The target was a MafI family immunity protein from Actinomycetes.

Target sequence: MGEEVDFRQAQADILALLNESPITSGDVRADVRELVQVGELGLAFDTLCSWIFEDSLAISRHFYERLKVLGDELEEKAAVNRLDELIVE

Starting nanobody, numbered sequentially along the chain: QVQLVESGGGLVQAGGSLRLSCAASGIEFRFYDMAWYRQDPGKQRALVARITVLSRTKYDDSVKGRFTISRDNAKNTVHLQMNSLKPEDTAVYYCNAKKYGSRYEYWGQGTQVTVSS

Predicted complex (target, then binder):
Amino acid sequence: MGEEVDFRQAQADILALLNESPITSGDVRADVRELVQVGELGLAFDTLCSWIFEDSLAISRHFYERLKVLGDELEEKAAVNRLDELIVE
Amino acid sequence: QVQLVESGGGLVQAGGSLRLSCAASGIEFRFYDMAWYRQDPGKQRALVARITVLSRTKYDDSVKGRFTISRDNAKNTVHLQMNSLKPEDTAVYYCNAKKYGSRYEYWGQGTQVTVSS
């Protein structure tokens, strides 16, 4: 059976993760939203994860696990896997 | 290993044309904004042209209408078509890759462009 990403659900999931994320830069948040709007979901997700990593922003295990699920669906596993060192309980 | 390799530079008479190419490896090219910068001796690098991940372009005013930047995501290349060259276009030209939404940035080794009168 083929796997198909639910495009609308993935859009909503990225925006929810962005909203709940520790990212405070308005410019970065606007960039991610624009990429979601134009349908570049892989790039939007990678951008979200890259900023969390580059600024060493703390995330909860629950947030990380949500990233893992979406990263698997979008084939962006590497972007998420490196964030495990940022988990705080 | 990330590499950006420029080619296509050289010596050309004023009014002539050159096409610079930059081949990228070791990155997922479609995620990178690509640019050409120039460097004059003793000066900082200056933006000449940029093409974003969505293929939107920006040009320095001095080259608008004469230079065209383009990208080929299938071949992992960015090009700079340089027409109506002037002696003041003489510089070392560098390929630049900046990951969209990120601080990751890479530079090529540069290629010399020399425009004679």

All structures and outcomes here were computed rather than measured, so each effect on binding should be read as a prediction.

## Design 1: positions 54 and 101

Changing the binder's leucine 54 to isoleucine and glycine 101 to glutamate gave what was predicted to be a far worse binder than its parent, the starting nanobody. Leu54 had rested against target Val38, and Gly101 had just reached target Thr47, Ser50 and Trp51. The variant could not be placed reliably. Glutamate may have been too bulky or too negative for this acidic site, but the two edits were not separated.

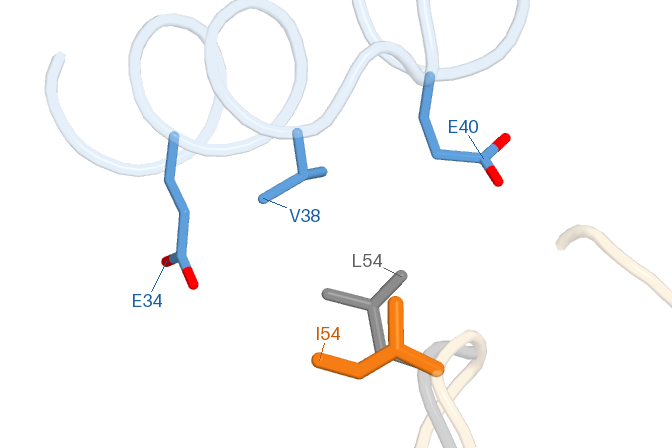
Leucine 54 to isoleucine, overlaid on the parent's pose, with the old side chain in gray, the new one in orange and target Glu34, Val38 and Glu40 in blue. Dashes in these pictures mark polar contacts in a single prediction; the text goes by what most predictions agree on, which may be fewer bonds.

## Design 2: position 100

With tyrosine 100 changed to valine, the predicted affinity fell. The parent's tyrosine had lain against target Asp31 and Leu35, whereas the variant had no dependable binding pose. A short, branched valine probably could not cover the surface that the ring had reached.

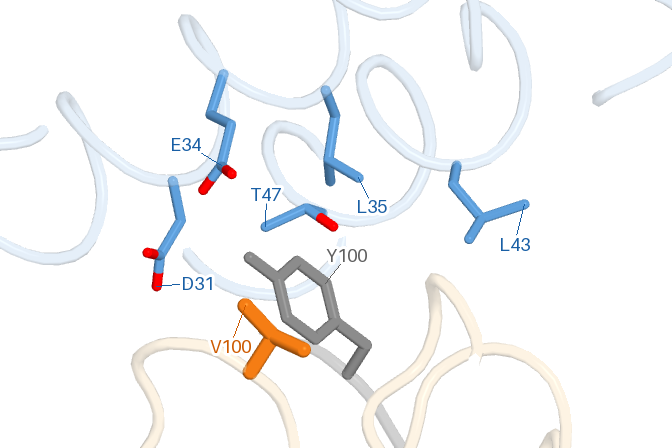
Tyrosine 100 to valine, with target Asp31, Glu34, Leu35, Leu43 and Thr47.

## Design 3: positions 31 and 54

The computed outcome of changing phenylalanine 31 to leucine and leucine 54 to histidine was a loss of binding. Phe31 had contacted target Leu43, Asp46 and Glu76, and Leu54 had met target Val38. The new contacts were uncertain. Either removing the aromatic ring or setting a polar group beside the target's valine could have been responsible.

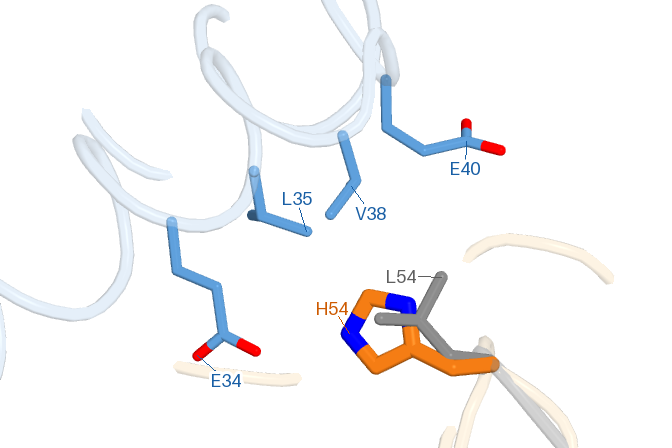
Leucine 54 to histidine on the parent's pose, with target Glu34, Leu35, Val38 and Glu40.

## Design 4: positions 99 and 103

In silico, changing lysine 99 to glycine and arginine 103 to aspartate left affinity far below the parent's. Lys99 had formed a salt bridge with target Asp46. Arg103 had formed another with target Asp55, while leaning on target Trp51 and making a backbone hydrogen bond to target Glu54. No reliable complex emerged. Removing two positive charges and adding a negative one probably suited this acidic surface poorly.

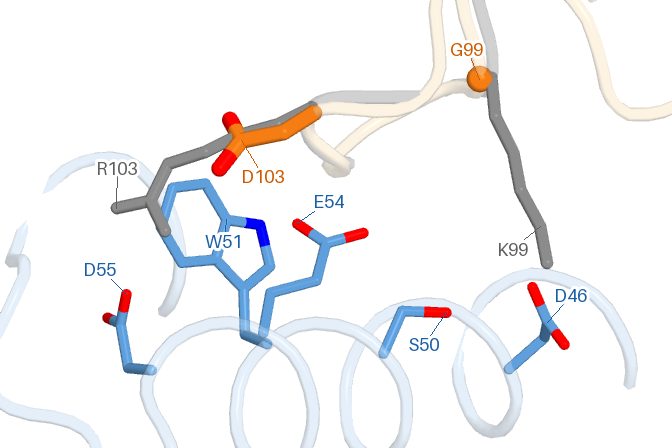
Lysine 99 to glycine and arginine 103 to aspartate on the parent's pose, with target Asp46, Trp51, Glu54 and Asp55.

## Design 5: positions 31 and 56

In the modeled complex, phenylalanine 31 to tyrosine together with arginine 56 to lysine reduced affinity. The parent had used Phe31 against target Leu43, Asp46 and Glu76, and Arg56 in a salt bridge with target Glu34. Both edits were conservative, although tyrosine adds a hydroxyl that needs room and lysine offers fewer hydrogen bonds than arginine. The variant's pose was too uncertain to show whether either difference mattered.

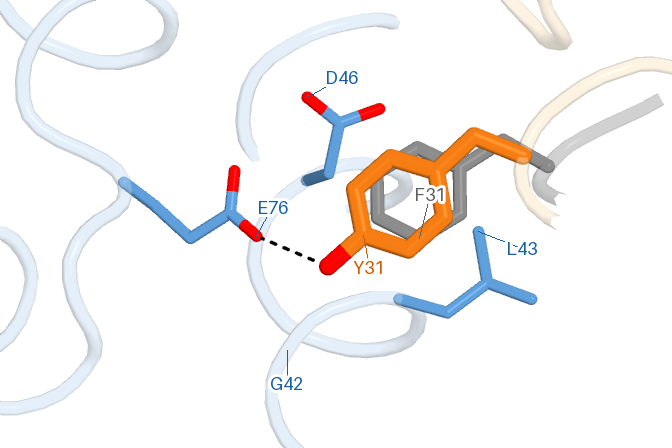
Phenylalanine 31 to tyrosine, with target Gly42, Leu43, Asp46 and Glu76.

## Design 6: positions 100 and 102

Changing tyrosine 100 to histidine and serine 102 to glycine gave a binder predicted to be better than the parent. His100 gave up the tyrosine's contact with target Leu35, but stayed against target Asp31 and added a hydrogen bond to it. Gly102 lost the serine's hydrogen bond to target Glu54 and only brushed that residue and Trp51.

Elsewhere, binder Lys99 no longer lay close to the like charge of target Arg82. The new hydrogen bond, glycine's backbone freedom and the eased repulsion could each have helped. Both edits were carried forward in the new parent.

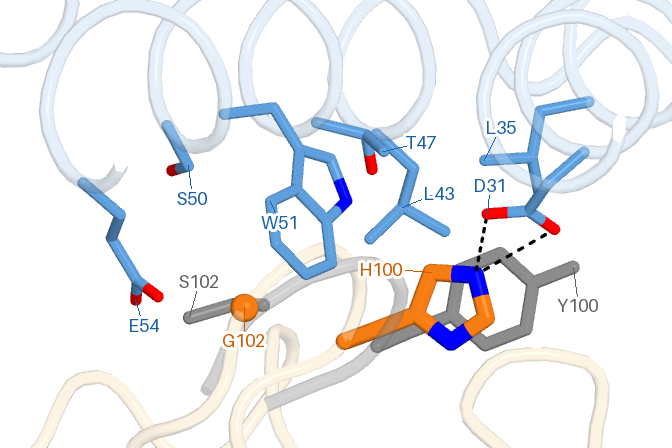
Tyrosine 100 to histidine and serine 102 to glycine, with target Asp31, Leu35, Trp51 and Glu54.

## Design 7: positions 102 and 104

With glycine 102 returned to serine and tyrosine 104 changed to isoleucine, the computed affinity dropped. Ser102 regained its hydrogen bond to target Glu54, but Ile104 scarcely reached that glutamate, against which the tyrosine had rested. Binder Lys99 was also near target Arg82 again. The restored hydrogen bond apparently did not pay for the other changes.

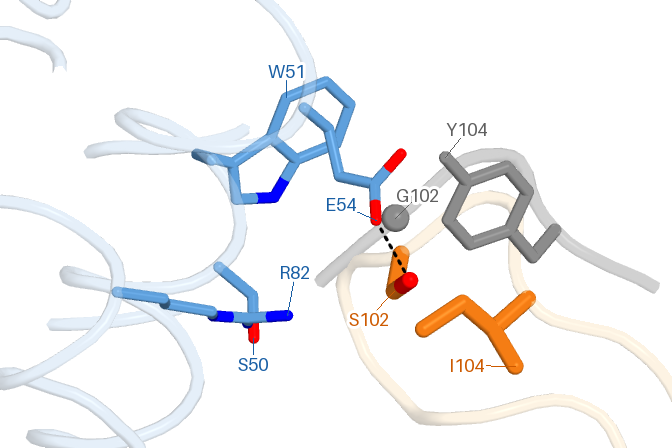
Glycine 102 to serine and tyrosine 104 to isoleucine, with target Ser50, Trp51, Glu54 and Arg82.

## Design 8: positions 103 and 104

The predicted outcome of arginine 103 to tyrosine with tyrosine 104 to glutamate was a large improvement in binding. Tyr103 lay against target Trp51, Glu54 and Asp55, and a hydrogen bond to Asp55 replaced the arginine's salt bridge. An aromatic ring tipped with a hydroxyl plausibly suited this pairing of a tryptophan and a carboxylate.

Glu104, however, brought a negative charge close to target Glu54, and binder Gly101 lost a backbone hydrogen bond to target Trp51. The contacts thus offered no reason for the glutamate to help, though neither edit was tested alone. This design became the parent.

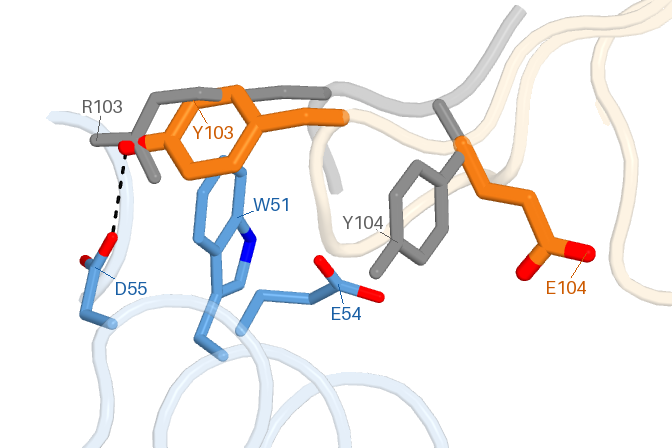
Arginine 103 to tyrosine and tyrosine 104 to glutamate, with target Trp51, Glu54 and Asp55.

## Design 9: position 102

In silico, the glycine 102 to threonine variant's affinity declined steeply relative to the parent. Gly102 had made only glancing contact with target Trp51 and Glu54, yet replacing it left no trustworthy pose. Its value probably lay in its small size or in the loop shape it allowed, both of which a branched side chain would compromise.

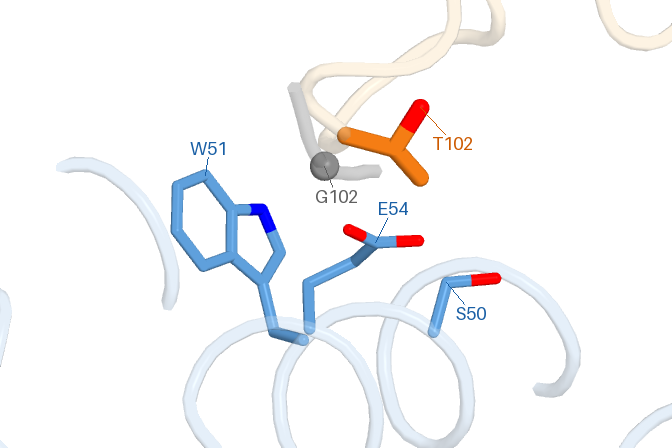
Glycine 102 to threonine, with target Ser50, Trp51 and Glu54.

## Design 10: positions 99 and 100

For the modeled complex, lysine 99 to arginine with histidine 100 to valine was a strongly affinity-reducing change. Arg99 preserved the salt bridge to target Asp46 and the hydrogen bond to target Ser50, but approached target Arg82. Val100 lost the histidine's hold on target Asp31. New backbone hydrogen bonds, from Val100 to target Trp51 and from Gly101 to target Ser50, seemingly could not offset that loss and the added repulsion.

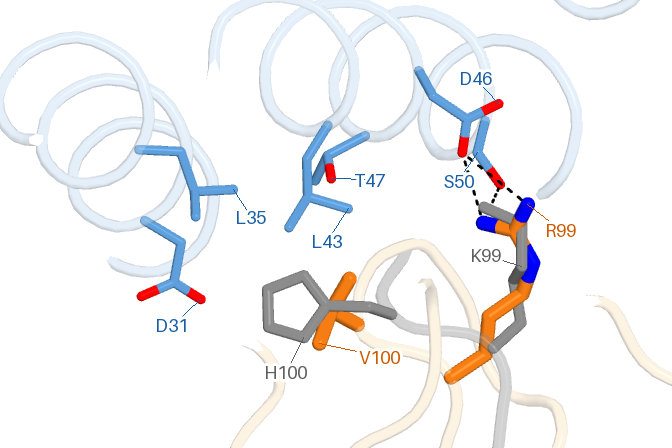
Lysine 99 to arginine and histidine 100 to valine, with target Asp31, Asp46, Thr47 and Ser50.

## Design 11: position 56

Changing arginine 56 to methionine produced what was expected to be a far weaker binder. Methionine is long and flexible but uncharged, so it could not reproduce the salt bridge to target Glu34, and the variant's position on the target was unresolved. Because this edit stood alone, it suggested that the charge pair was an important anchor.

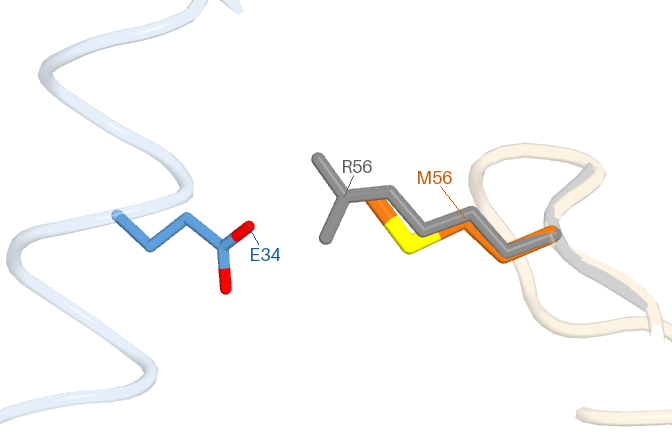
Arginine 56 to methionine on the parent's pose, with target Glu34.

## Design 12: positions 53 and 54

With valine 53 changed to tyrosine and leucine 54 to serine, the predicted affinity fell sharply. The parent had covered a hydrophobic patch, with Val53 on target Leu43 and Leu54 on target Leu35 and Val38. No convincing pose remained. Tyrosine may have crowded the patch, or the small, polar serine may have left it uncovered.

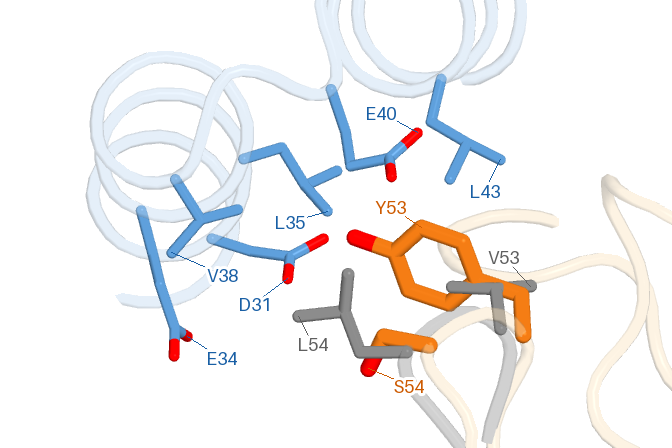
Valine 53 to tyrosine and leucine 54 to serine on the parent's pose, with target Leu35, Val38 and Leu43.

## Design 13: positions 56 and 102

The computed result of arginine 56 to leucine with glycine 102 to valine was a large loss of binding. Leucine could not form the salt bridge to target Glu34, and valine added bulk where glycine had skimmed target Trp51 and Glu54. The complex was poorly defined, but the single edits in designs 9 and 11 suggested that either change might have sufficed.

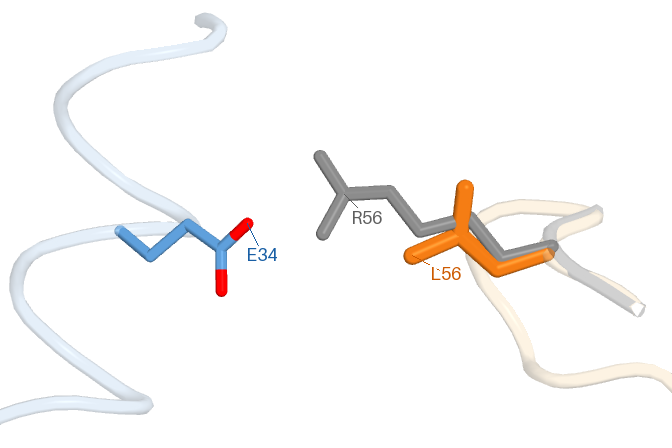
Arginine 56 to leucine on the parent's pose, with target Glu34.

## Design 14: positions 54 and 102

In silico, changing leucine 54 to glutamate and glycine 102 to methionine lowered affinity greatly. The variant could not be positioned with certainty. Judged from the parent, the glutamate would have faced the target's nonpolar Leu35 and Val38, with acidic residues nearby, while methionine would have needed room beside target Trp51 and Glu54.

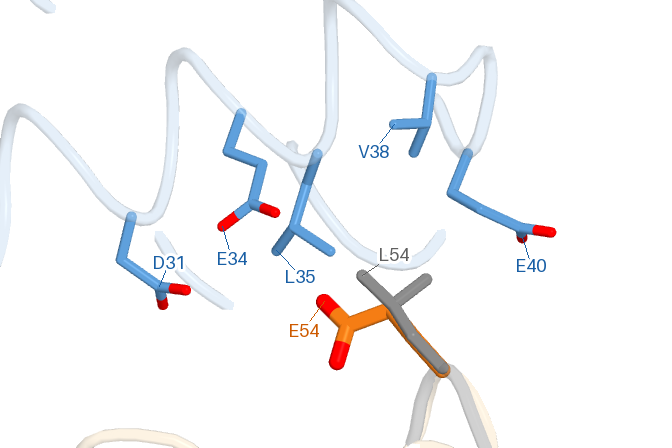
Leucine 54 to glutamate on the parent's pose, with target Glu34, Leu35, Val38 and Glu40.

## Design 15: positions 56 and 100

Arginine 56 to tyrosine with histidine 100 to asparagine was modeled as a strongly affinity-reducing change. Tyrosine removed the charge that had paired with target Glu34. Asparagine can donate a hydrogen bond, but it lacks the ring that histidine had laid against target Asp31. No reliable pose was found, and the share of each edit remained unknown.

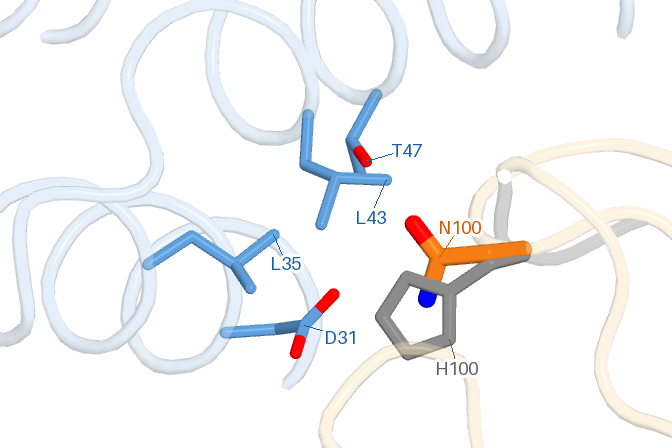
Histidine 100 to asparagine on the parent's pose, with target Asp31, Leu35, Leu43 and Thr47.

## Design 16: position 100

Changing histidine 100 to arginine gave a binder predicted to be far worse than the parent. Arg100 formed a salt bridge with target Asp31 in place of the histidine's hydrogen bond and close packing, and binder Lys99 again neared target Arg82. The fit of the compact ring seemed to matter more here than a full positive charge.

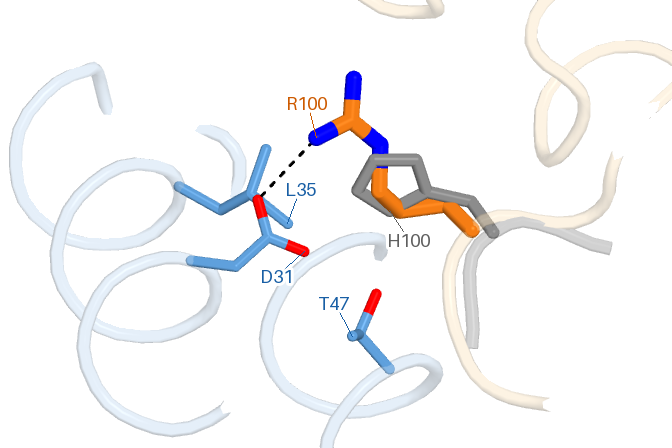
Histidine 100 to arginine, with target Asp31, Leu35 and Thr47.

## Design 17: position 101

With glycine 101 changed to serine, the expected affinity fell. Glycine had only grazed target Thr47, Ser50, Trp51 and Glu54, whereas serine pressed against Thr47 and Trp51. This fuller contact came with binder Lys99 close to target Arg82, suggesting that even a small side chain shifted the loop unfavorably.

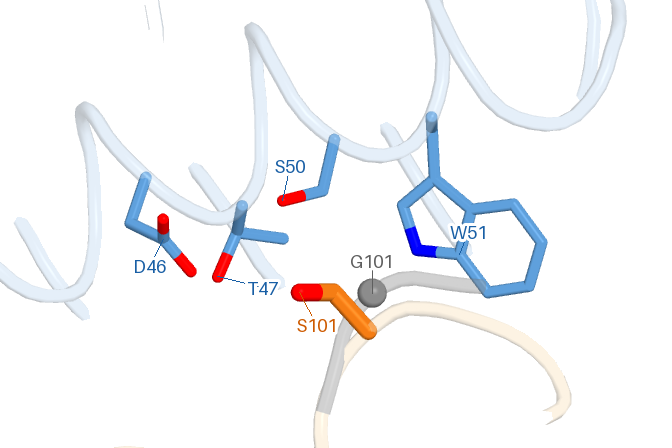
Glycine 101 to serine, with target Asp46, Thr47, Ser50 and Trp51.

## Design 18: positions 53 and 101

The predicted outcome of valine 53 to isoleucine with glycine 101 to serine was a large loss of binding. Ile53 kept the contact with target Leu43 and also reached Leu35, while Ser101 again met target Thr47 and Trp51. Binder Lys99 neared target Arg82 and this time lost its salt bridge to target Asp46. Since serine alone had cost less, the larger isoleucine probably added to the disturbance.

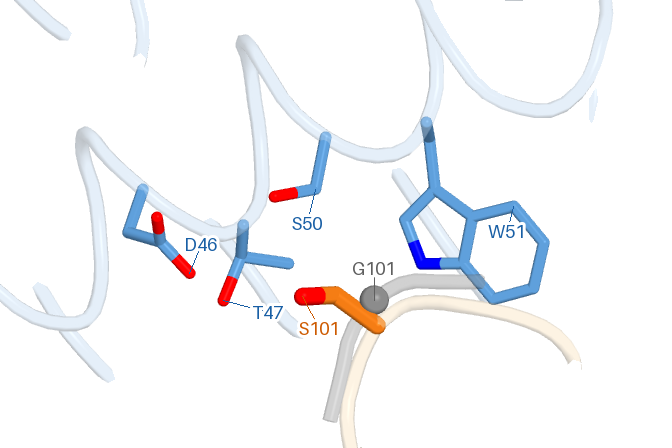
Glycine 101 to serine in the two-edit variant, with target Asp46, Thr47, Ser50 and Trp51.

## Design 19: position 31

In silico, the phenylalanine 31 to lysine variant's affinity improved over the parent's. Lys31 retained the ring's contacts with target Leu43 and Asp46 and added salt bridges to target Asp46 and Glu76. Lysine probably suited this mixed surface because its hydrocarbon stem could lie along the leucine while its charged tip reached the carboxylates. The edit was kept.

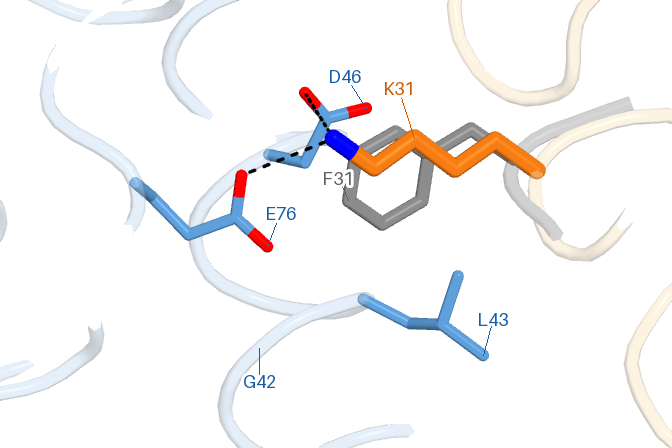
Phenylalanine 31 to lysine, with target Gly42, Leu43, Asp46 and Glu76.

## The resulting binder

Design 19 was the best overall, with a confidently modeled interface and predicted binding far better than that of the starting nanobody. It carried the new residues Lys31, His100, Gly102, Tyr103 and Glu104.

Final sequence: QVQLVESGGGLVQAGGSLRLSCAASGIEFRKYDMAWYRQDPGKQRALVARITVLSRTKYDDSVKGRFTISRDNAKNTVHLQMNSLKPEDTAVYYCNAKKHGGYEEYWGQGTQVTVSS

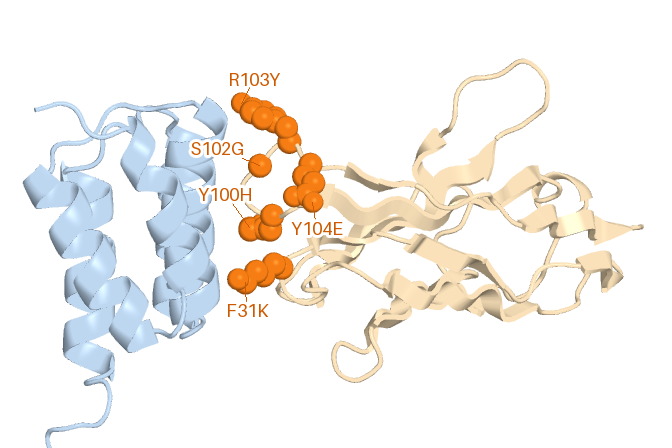
The whole final complex, with the target in pale blue, the binder in pale orange and the side chains that differ from the start as orange spheres.

The predictions favored a binder that met this acidic, largely helical site with well-placed positive charges: Lys31 in CDR1 for target Asp46 and Glu76, Arg56 in CDR2 for target Glu34, and Lys99 in CDR3 for target Asp46. They also favored the modest aliphatic side chains of Val53 and Leu54 over target Leu35, Val38 and Leu43. In CDR3 the preferred arrangement was two hydrogen-bonding rings separated by glycines at 101 and 102, with His100 at target Asp31 and Tyr103 at target Trp51 and Asp55. Binder Glu104 accompanied a large gain, but its own value was not established.

The predictions argued against removing the charge at binder position 56, adding side chains at 101 or 102, and replacing the ring at 100, even with arginine. Larger residues at 53 and polar ones at 54 also fared poorly, though only in paired edits. Variants that brought binder position 99 back near target Arg82 were consistently predicted to bind less well, even when they gained a contact elsewhere.